User: The target is a bacterial YceI family protein, and the binder is an 89-residue minibinder.

Target sequence: MSLVDSSISPRTSRFITVDVFTSGYRAVGKVGVTSHGAMGMMNDSTHSSLDMNDARMARLLMPTKLVDHFEVIRMMKKQVHAMCLSRQEDLGPHAIVRGGYLSTVEHKIRLTTQMFEIEGVMELPGRFDFTALITEGTREFIPIFNATLTAILIPNLKVESAGILINRKTVDIMALLTHRVKPES

Starting binder sequence: MSLTVDGLMDSAVRSNAWAWVYRQQLMVAEELEADPDDPDLQRMQAEADRMEALLNQFDAAGSRGDKRRYASEFLDAFRRFEAVRRRRQ

Here is the predicted structure of the unmutated complex.
């Protein structure tokens, strides 16, 4: 826990533009982050919600109809499925876990929540371990790089992002793309 | 983002276009706060605002022909926006 006096609120060092998905809504706007970026903000266990500024919202099942535009909204982090970032650096300086050896290994993955399919890359210090990452991991939000998010019920709704933060508690299926059985060519 | 006139006739594709345009408007506005007289940023803001207006006109249009015309104009604005953005990088 930070020893910074909260009556002198920690300064937001900048705003980043994000595209956030819940089970029923998409919200696009700005969120304030410290030097630890989106990873730091979303994984900060001392706050259960996030504020989004200049937020425009749309229902997922009626994707062309904007419902509202608010100067600020509050979102419960546990209800967020995915946060799509505009730039990979918006994740923050510690998005990639280093094992202290030479480099990370890229794992091409596919995961789903009840509403979304995400394909992308995880960079890990070693072998892919579903239990360590998803079931027993300590970070609530995990980063998927160079990712595509697809809405299951409206598959033409596809979002490409340099980095997507996924709420691991909303994941229901995960697979390595190297294990996909290829159709005959 | 890869867009065609036929693609923009699909409501999910247009929803992504709305979200993308709004993200560009927010990012350009932030950069303009730091450098308000930059002509490339001003151009990008104008093209993003035009793209939003064209999506509104698309939604309000009563005919498929008018909708297709607004989608085509949207793609022109998209290409102009992207040309400036790539030049800056």
């Amino acid at each position: 826990m930070s020893l910074v006096d909260s009556s002198i609120s920690p300064r937001t060092s900048r705003f980043i533009t994000v595209d956030v998905f819940t089970s029923g809504y998409r919200a696009v706007g700005k969120v304030g982050v410290t030097s630890h970026g989106a990873m730091g903000m979303m994984n900060d266990s001392t706050h259960s919600s996030l504020d989004m500024n200049d937020a425009r919202m749309a229902r997922l099942l009626m994707p062309t109809k904007l419902v509202d535009h608010f100067e600020v909204i509050r979102m419960m982090k546990k209800q967020v499925h995915a946060m799509c970032l505009s730039r990979q650096e918006d994740l923050g300086p510690h998005a990639i876990v280093r094992g202290g050896y030479l480099s990370t290994v890229e794992h091409k993955i596919r995961l789903t929540t009840q509403m979304f399919e995400i394909e992308g890359v995880m960079e890990l210090p070693g072998r892919f371990d579903f239990t360590a990452l998803i079931t027993e991991g300590t970070r609530e939000f995990i980063p998927i790089f160079n990712a595509t998010l697809t809405a299951i019920l409206i598959p033409n709704l596809k979002v490409e992002s340099a980095g997507i933060l996924i709420n691991r508690k909303t994941v229901d299926i995960m697979a390595l793309l190297t294990h996909r059985v290829k159709p005959e060519s | 983002m890869s867009l065609t006139v036929d693609g923009l006739m699909d409501s999910a594709v247009r929803s992504n276009a709305w979200a993308w345009v709004y993200r560009q408007q927010l990012m350009v506005a932030e950069e303009l706060e730091a450098d308000p007289d930059d002509p490339d940023l001003q151009r990008m803001q104008a093209e993003a605002d035009r793209m939003e207006a064209l999506l509104n006109q698309f939604d309000a249009a009563g005919s498929r022909g008018d909708k297709r015309r607004y989608a085509s104009e949207f793609l022109d604005a998209f290409r102009r926006f992207e040309a400036v953005r790539r030049r800056r990088q």

Every structure and binding outcome discussed here is computed rather than measured.

What does Asp10Thr/Tyr22Lys/Leu26Met/Glu30Ala do to the binder?

Expert: This variant is predicted to bind far worse. In the parent sequence, binder Tyr22 lies against target Val28, Asp54 and Arg56, hydrogen bonding to His69 and the Asp54 backbone. Binder Leu26 covers target Thr17, Gly29 and Lys30, and binder Asp10 bonds to target Asn156. The variant cannot be placed reliably. Losing the aromatic ring is a plausible cause, but no edit is isolated.

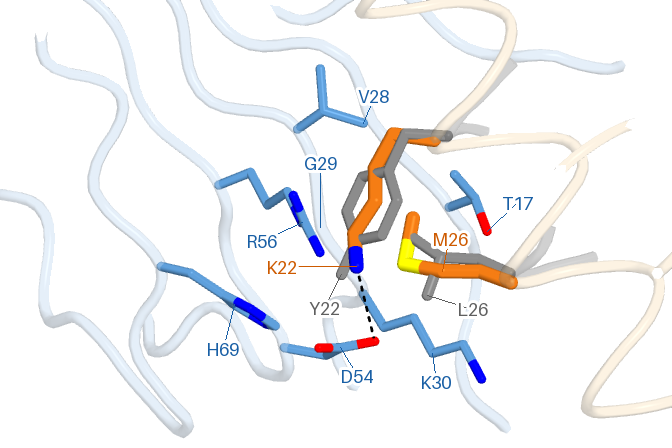
Tyr22Lys and Leu26Met, with old side chains in gray, new ones in orange and target residues, including Val28, Gly29 and Asp54, in blue. Throughout, dashed lines are the polar contacts of just the one model drawn; only those that persist from model to model count as bonds in the text.

User: What about Val13Ile/Arg14Glu/Asn16Ser/Glu52Arg?

Expert: It ranks worse than the parent sequence. Binder Ser16 keeps the hydrogen bond to target Arg26 but loses the one to the Lys158 backbone. Glu52Arg turns a salt bridge with target Arg56 into a meeting of positive charges. These losses may outweigh the closer fit of binder Ile13 against target Asn156.

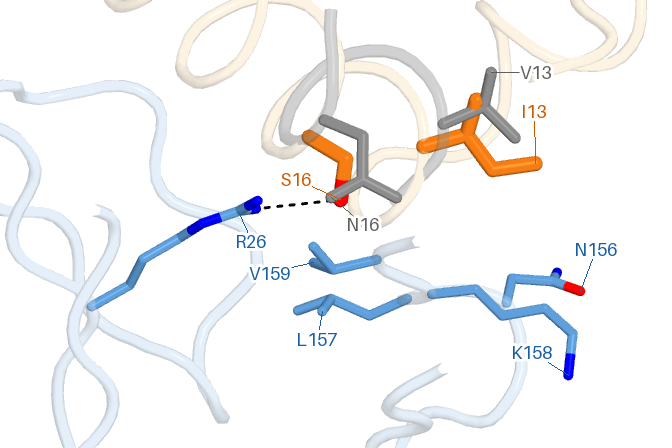
Asn16Ser and Val13Ile near target Arg26, Asn156 and Lys158.

User: And Ser11Gly alone?

Expert: Computed binding is about the same, so the parent sequence stays. Binder Ser11 rests against target Thr64, whereas glycine only grazes Pro63, which suggests that the serine's contact contributes little.

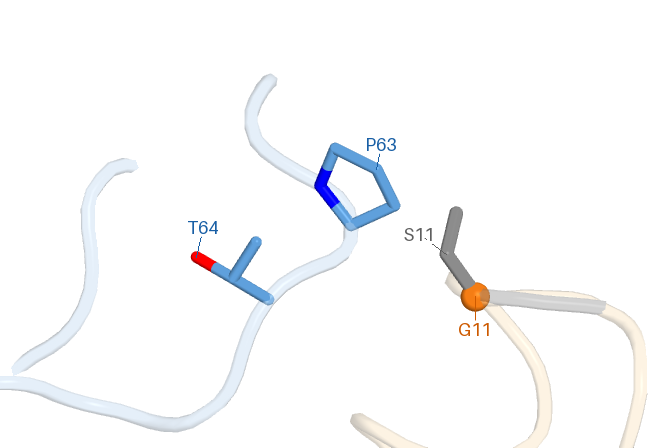
Ser11Gly beside target Pro63 and Thr64.

User: How does Ser15Phe/Tyr22Val/Arg23Trp/Glu52Lys fare?

Expert: It is far less likely to bind, by the model. The edits remove the binder's Tyr22 ring and its salt bridges from Arg23 to target Asp19 and from Glu52 to target Arg56. They also add bulk where binder Ser15 meets the target's Pro63 loop. No dependable bound arrangement emerges, and any of these changes could contribute.

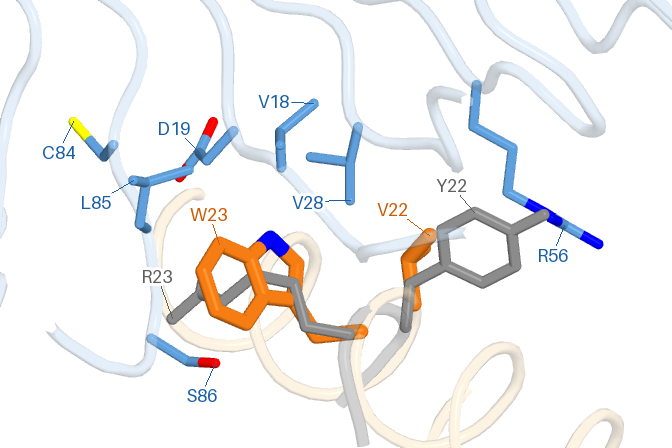
Arg23Trp and Tyr22Val with target Asp19, Val28 and Arg56.

User: What happens with Arg23Asn/Met27Pro?

Expert: Computed binding drops sharply, and the binder's position becomes uncertain. Asparagine cannot reproduce the salt bridge from binder Arg23 to target Asp19. Binder Met27 lies against target Thr17 and Ser86, and proline, which lacks a backbone amide hydrogen, may distort the binder's second helix there.

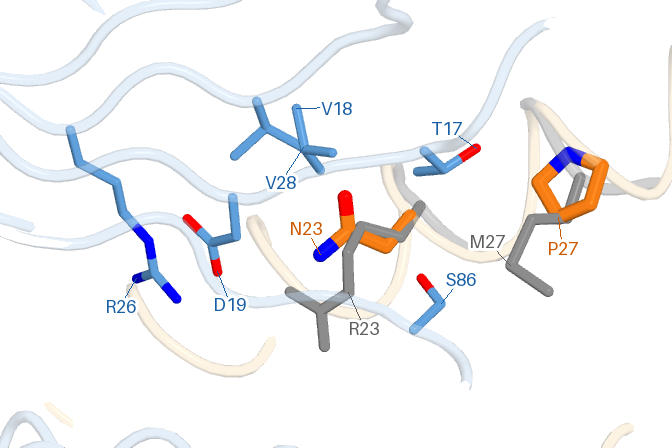
Arg23Asn and Met27Pro, laid onto the parent's pose, near target Thr17, Asp19 and Ser86.

User: And Arg23Lys/Met27Glu, at the same positions?

Expert: This pair is predicted to improve binding and becomes the parent sequence. Binder Lys23 keeps the salt bridge to target Asp19 and now packs against that residue as well as Thr17 and Val28, though it remains near the positive Arg26. Binder Glu27 still meets target Thr17 and adds a hydrogen bond to Ser86. Polar side chains seem to suit this patch, but either edit could supply the gain.

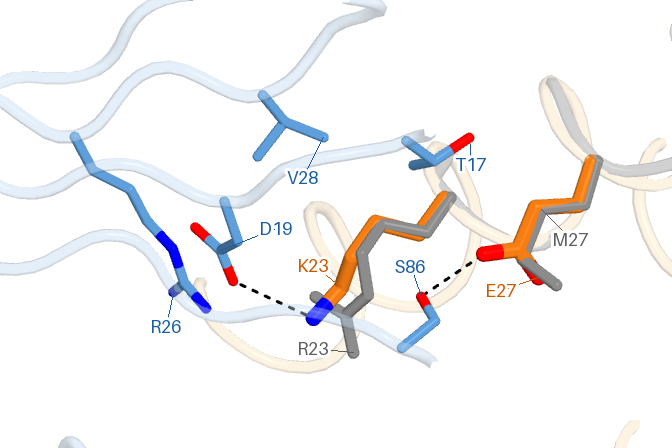
Arg23Lys and Met27Glu with target Thr17, Asp19 and Ser86.

User: What does Val13Met/Leu26Tyr do?

Expert: It ranks far worse. Binder Met13, like valine, hardly reaches target Asn156. Binder Tyr26 hydrogen bonds to target Arg56 and the Asp54 backbone, while binder Tyr22 gains a bond to Arg56 but loses its own hold on that backbone and on target Val28. The new ring appears to compete with Tyr22 for the site.

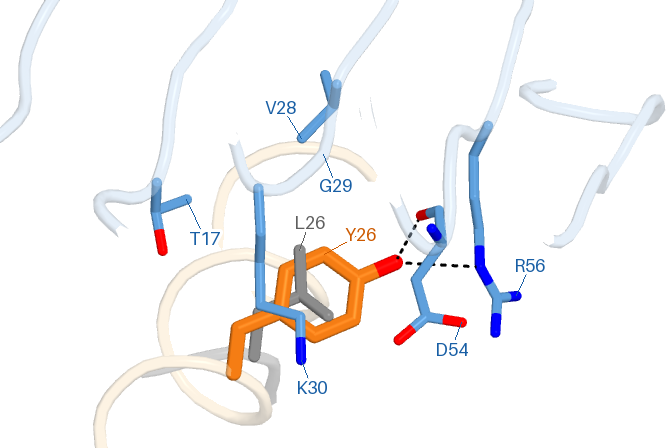
Leu26Tyr among target Val28, Gly29, Lys30, Asp54 and Arg56.

User: How about Asp10Val/Val13Leu/Trp18Phe/Glu52Ile?

Expert: These edits are predicted to impair binding greatly. The binder loses Asp10's hydrogen bond to target Asn156 and Glu52's salt bridge to target Arg56. Its Leu13 now presses against target Asn156, and its Phe18 against target Arg56, Lys65 and Leu66, but the added contacts apparently cannot replace those polar pairings.

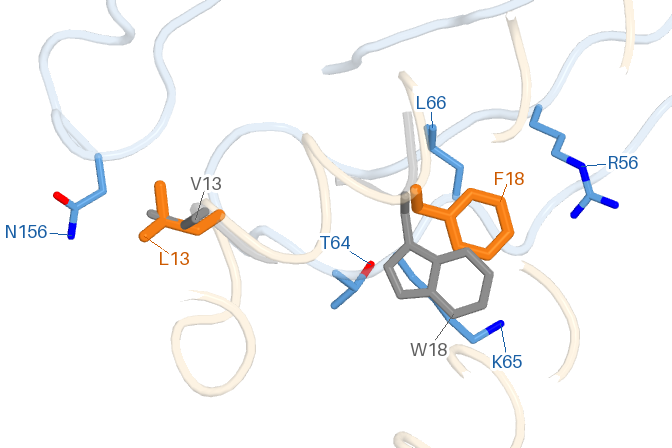
Trp18Phe and Val13Leu with target Arg56, Lys65, Leu66 and Asn156.

User: What comes of Ser15Ala/Trp18Tyr/Glu30Gln/Phe78Arg?

Expert: The variant is predicted to bind better, and all four edits enter the parent sequence. Binder Ala15 nestles against target Pro63 and Thr64, where the parent's serine meets only Thr64. Binder Tyr18 leans on target Lys65, whereas tryptophan merely brushes Arg56. Binder Gln30 turns a faint contact into a hydrogen bond with the target's Phe15 backbone, and binder Asn56 gains one to target Lys65. Binder position 78 has no lasting target contact before or after. The credit cannot be divided among the edits.

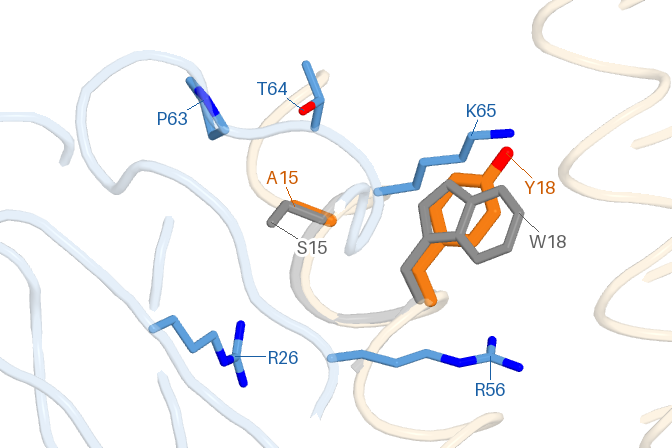
Ser15Ala and Trp18Tyr near target Arg56, Pro63, Thr64 and Lys65.

User: And Asp10Glu/Ser11Asp/Ala15Ile/Tyr18Asp?

Expert: Predicted binding falls steeply, with no trustworthy complex to inspect. The edits remove the ring lying on target Lys65, put a branched side chain beside target Pro63 and Thr64, and lengthen the partner of target Asn156. Crowding and lost packing are both possible causes.

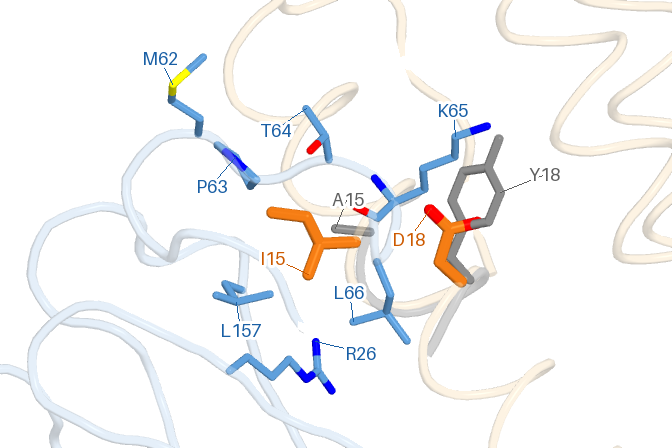
Ala15Ile and Tyr18Asp, laid onto the parent's pose, beside target Pro63, Thr64 and Lys65.

User: What does Gln30Asn change?

Expert: It ranks about level, and the parent sequence keeps Gln30. The shorter amide loses the hydrogen bond to the target's Phe15 backbone and only skims that residue, so the bond probably matters little.

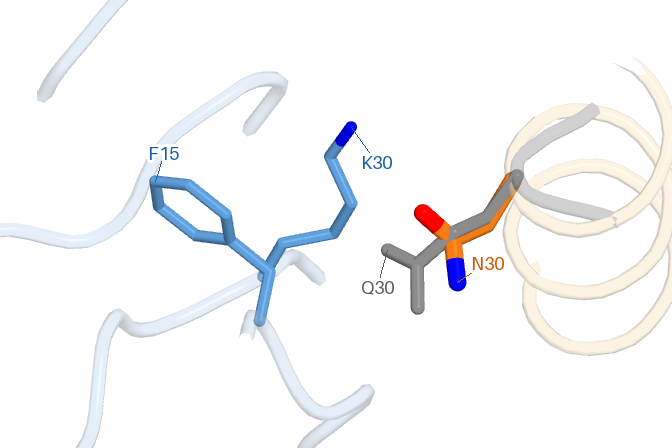
Gln30Asn with target Phe15 and Lys30.

User: And Asn56Asp?

Expert: Computed binding goes up, and the edit joins the parent sequence. On the binder's third helix, a hydrogen bond to target Lys65 becomes a salt bridge. Binder Glu52 also comes to lie against that lysine and pair with its charge. Since aspartate and asparagine are nearly the same size, this single edit points to the value of negative charge here.

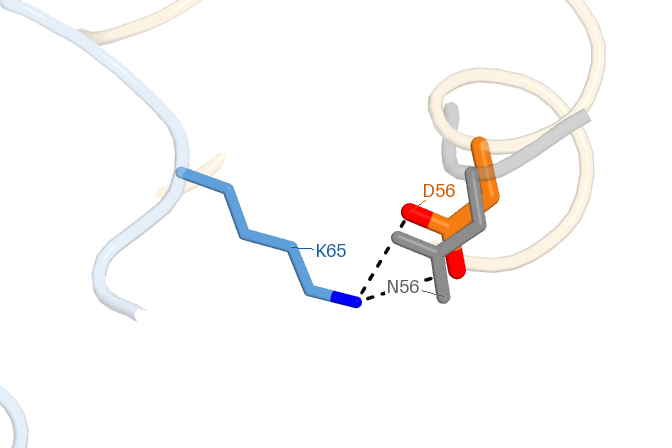
Asn56Asp beside target Lys65.

User: How does Val13Gln do?

Expert: Predicted binding is essentially unchanged, and valine stays. Either side chain makes only glancing contact with target Asn156. Binder Glu52 loses its packing against target Lys65 but keeps the salt bridge, at no evident cost.

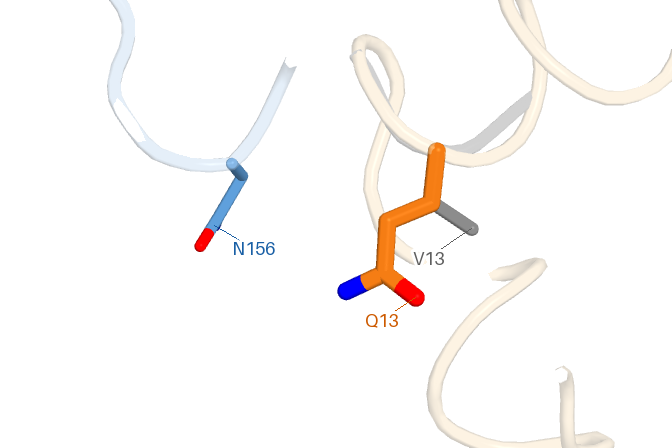
Val13Gln near target Asn156.

User: What about Met1Gln/Val13Ala/Leu26Phe/Asp56Thr?

Expert: By the model, this variant is much less likely to bind. Binder Thr56 gives up the salt bridge to target Lys65, and binder positions 1 and 13 lose marginal contacts. Binder Phe26 spreads onto target Val28 and Asp54, while binder Tyr22 loses its Val28 packing and Asp54 backbone bond. This echoes Leu26Tyr and suggests that a ring here dislodges Tyr22, though neither edit appears alone.

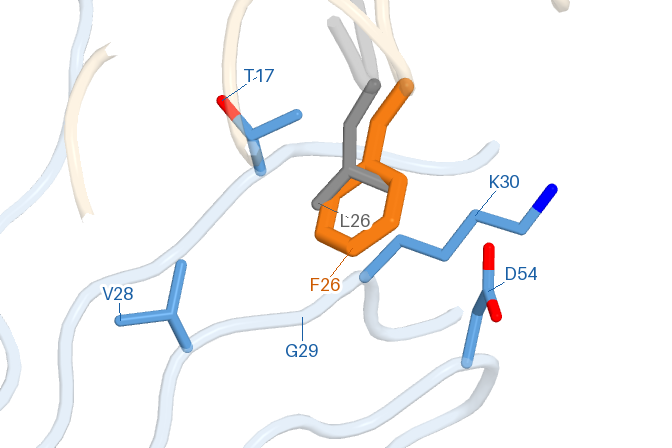
Leu26Phe among target Thr17, Val28, Gly29 and Asp54.

User: What is the result of Ser11Val/Tyr18Arg/Tyr22Arg/Glu52Asp?

Expert: It ranks far worse and has no reliable placement on the target. Arginines replace the binder rings that rest on target Lys65 and Arg56, plausibly trading packing for repulsion. Shortening binder Glu52 may also weaken its bridges to those same residues.

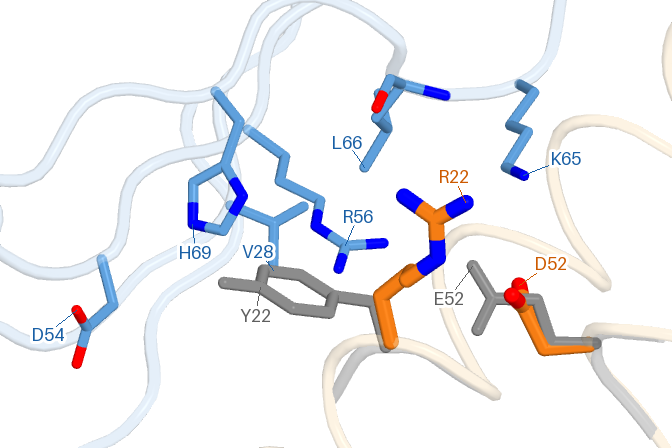
Tyr22Arg and Glu52Asp, laid onto the parent's pose, near target Asp54, Arg56 and Lys65.

User: And Ala15Val/Ala19Ile?

Expert: The pair is predicted to bind much worse. Binder Val15 still meets target Pro63 and Thr64, and binder Ile19 packs against target Arg26, Val28 and Leu66, which alanine scarcely reaches. However, binder Glu52 loses its packing and salt bridge with target Lys65. The extra bulk may shift how the helices sit against the target loop.

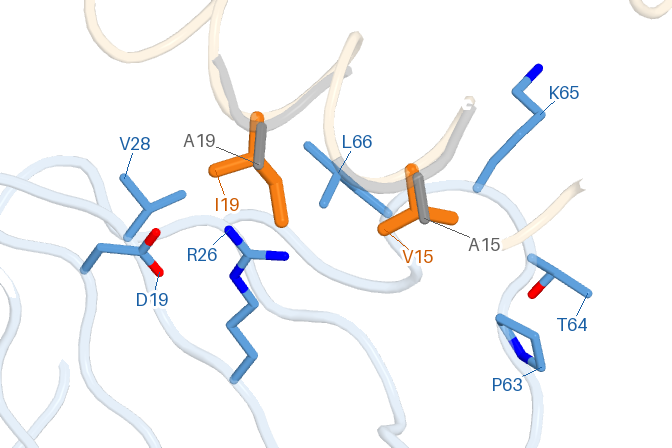
Ala15Val and Ala19Ile with target Arg26, Val28, Pro63, Thr64 and Leu66.

User: How does Ser11Asn/Tyr22His compare?

Expert: Computed binding goes down by a large margin. Binder Asn11, like serine, only brushes target Pro63. Binder His22 keeps the packing on target Val28 and Arg56 and the Asp54 backbone bond, and even adds hydrogen bonds. Elsewhere, binder Glu27 loses its packing on target Thr17, and binder Glu52 parts from target Lys65. The smaller ring may reseat the binder, but the contacts do not fully explain so large a drop.

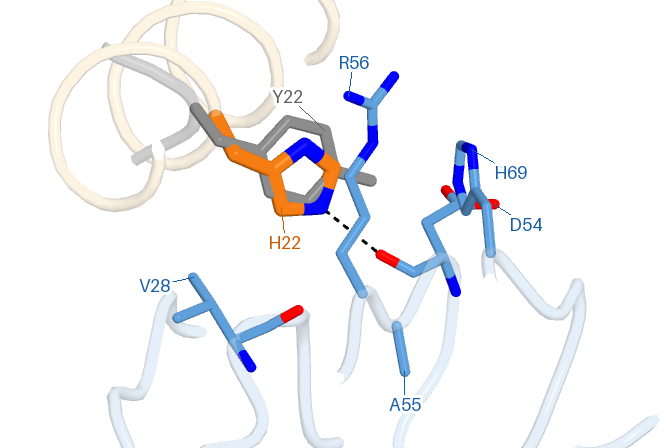
Tyr22His among target Val28, Asp54, Arg56 and His69.

User: Which design ranks best overall, and what does this target want from a binder?

Expert: The best carries Ser15Ala/Trp18Tyr/Arg23Lys/Met27Glu/Glu30Gln/Asn56Asp/Phe78Arg. It is predicted to bind far better than the starting design, with a confidently modelled interface.

Final binder sequence: MSLTVDGLMDSAVRANAYAWVYKQQLEVAQELEADPDDPDLQRMQAEADRMEALLDQFDAAGSRGDKRRYASEFLDARRRFEAVRRRRQ

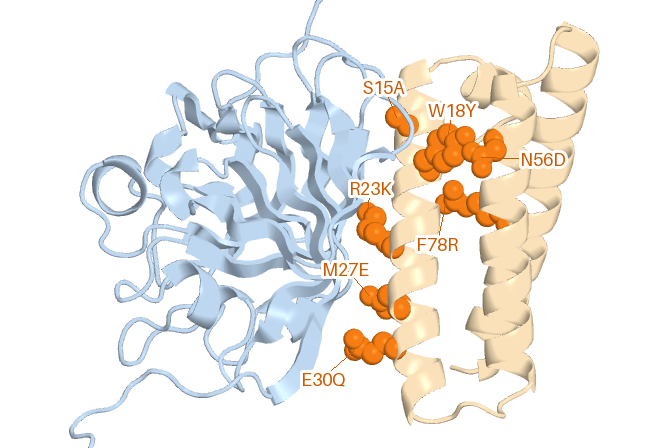
The whole final complex, with the target in pale blue, the binder in pale orange and side chains that differ from the start as orange spheres.

The predictions favor a second helix that lays Tyr22 against target Val28 and Arg56, bonded to the Asp54 backbone. Around it they favor leucine at binder position 26, small alanines at 15 and 19, and Tyr18 against target Lys65. Polar partners complete this face: binder Lys23 with target Asp19, binder Glu27 with target Thr17, binder Asn16 with target Arg26 and Lys158, and binder Asp10 with target Asn156. On the third helix they favor acids, with Glu52 bridging target Arg56 and Lys65, and Asp56 also pairing with Lys65. Only Asn56Asp shows a gain in isolation, so the other preferences are less certain.

Binder positions 11, 13 and 30 tolerate the single edits tried. The predictions disfavor variants that replace binder Tyr22, put a ring at 26, enlarge 15 and 19, place proline in the second helix or remove the acids facing target Arg56 and Lys65, even when new contacts appear in exchange.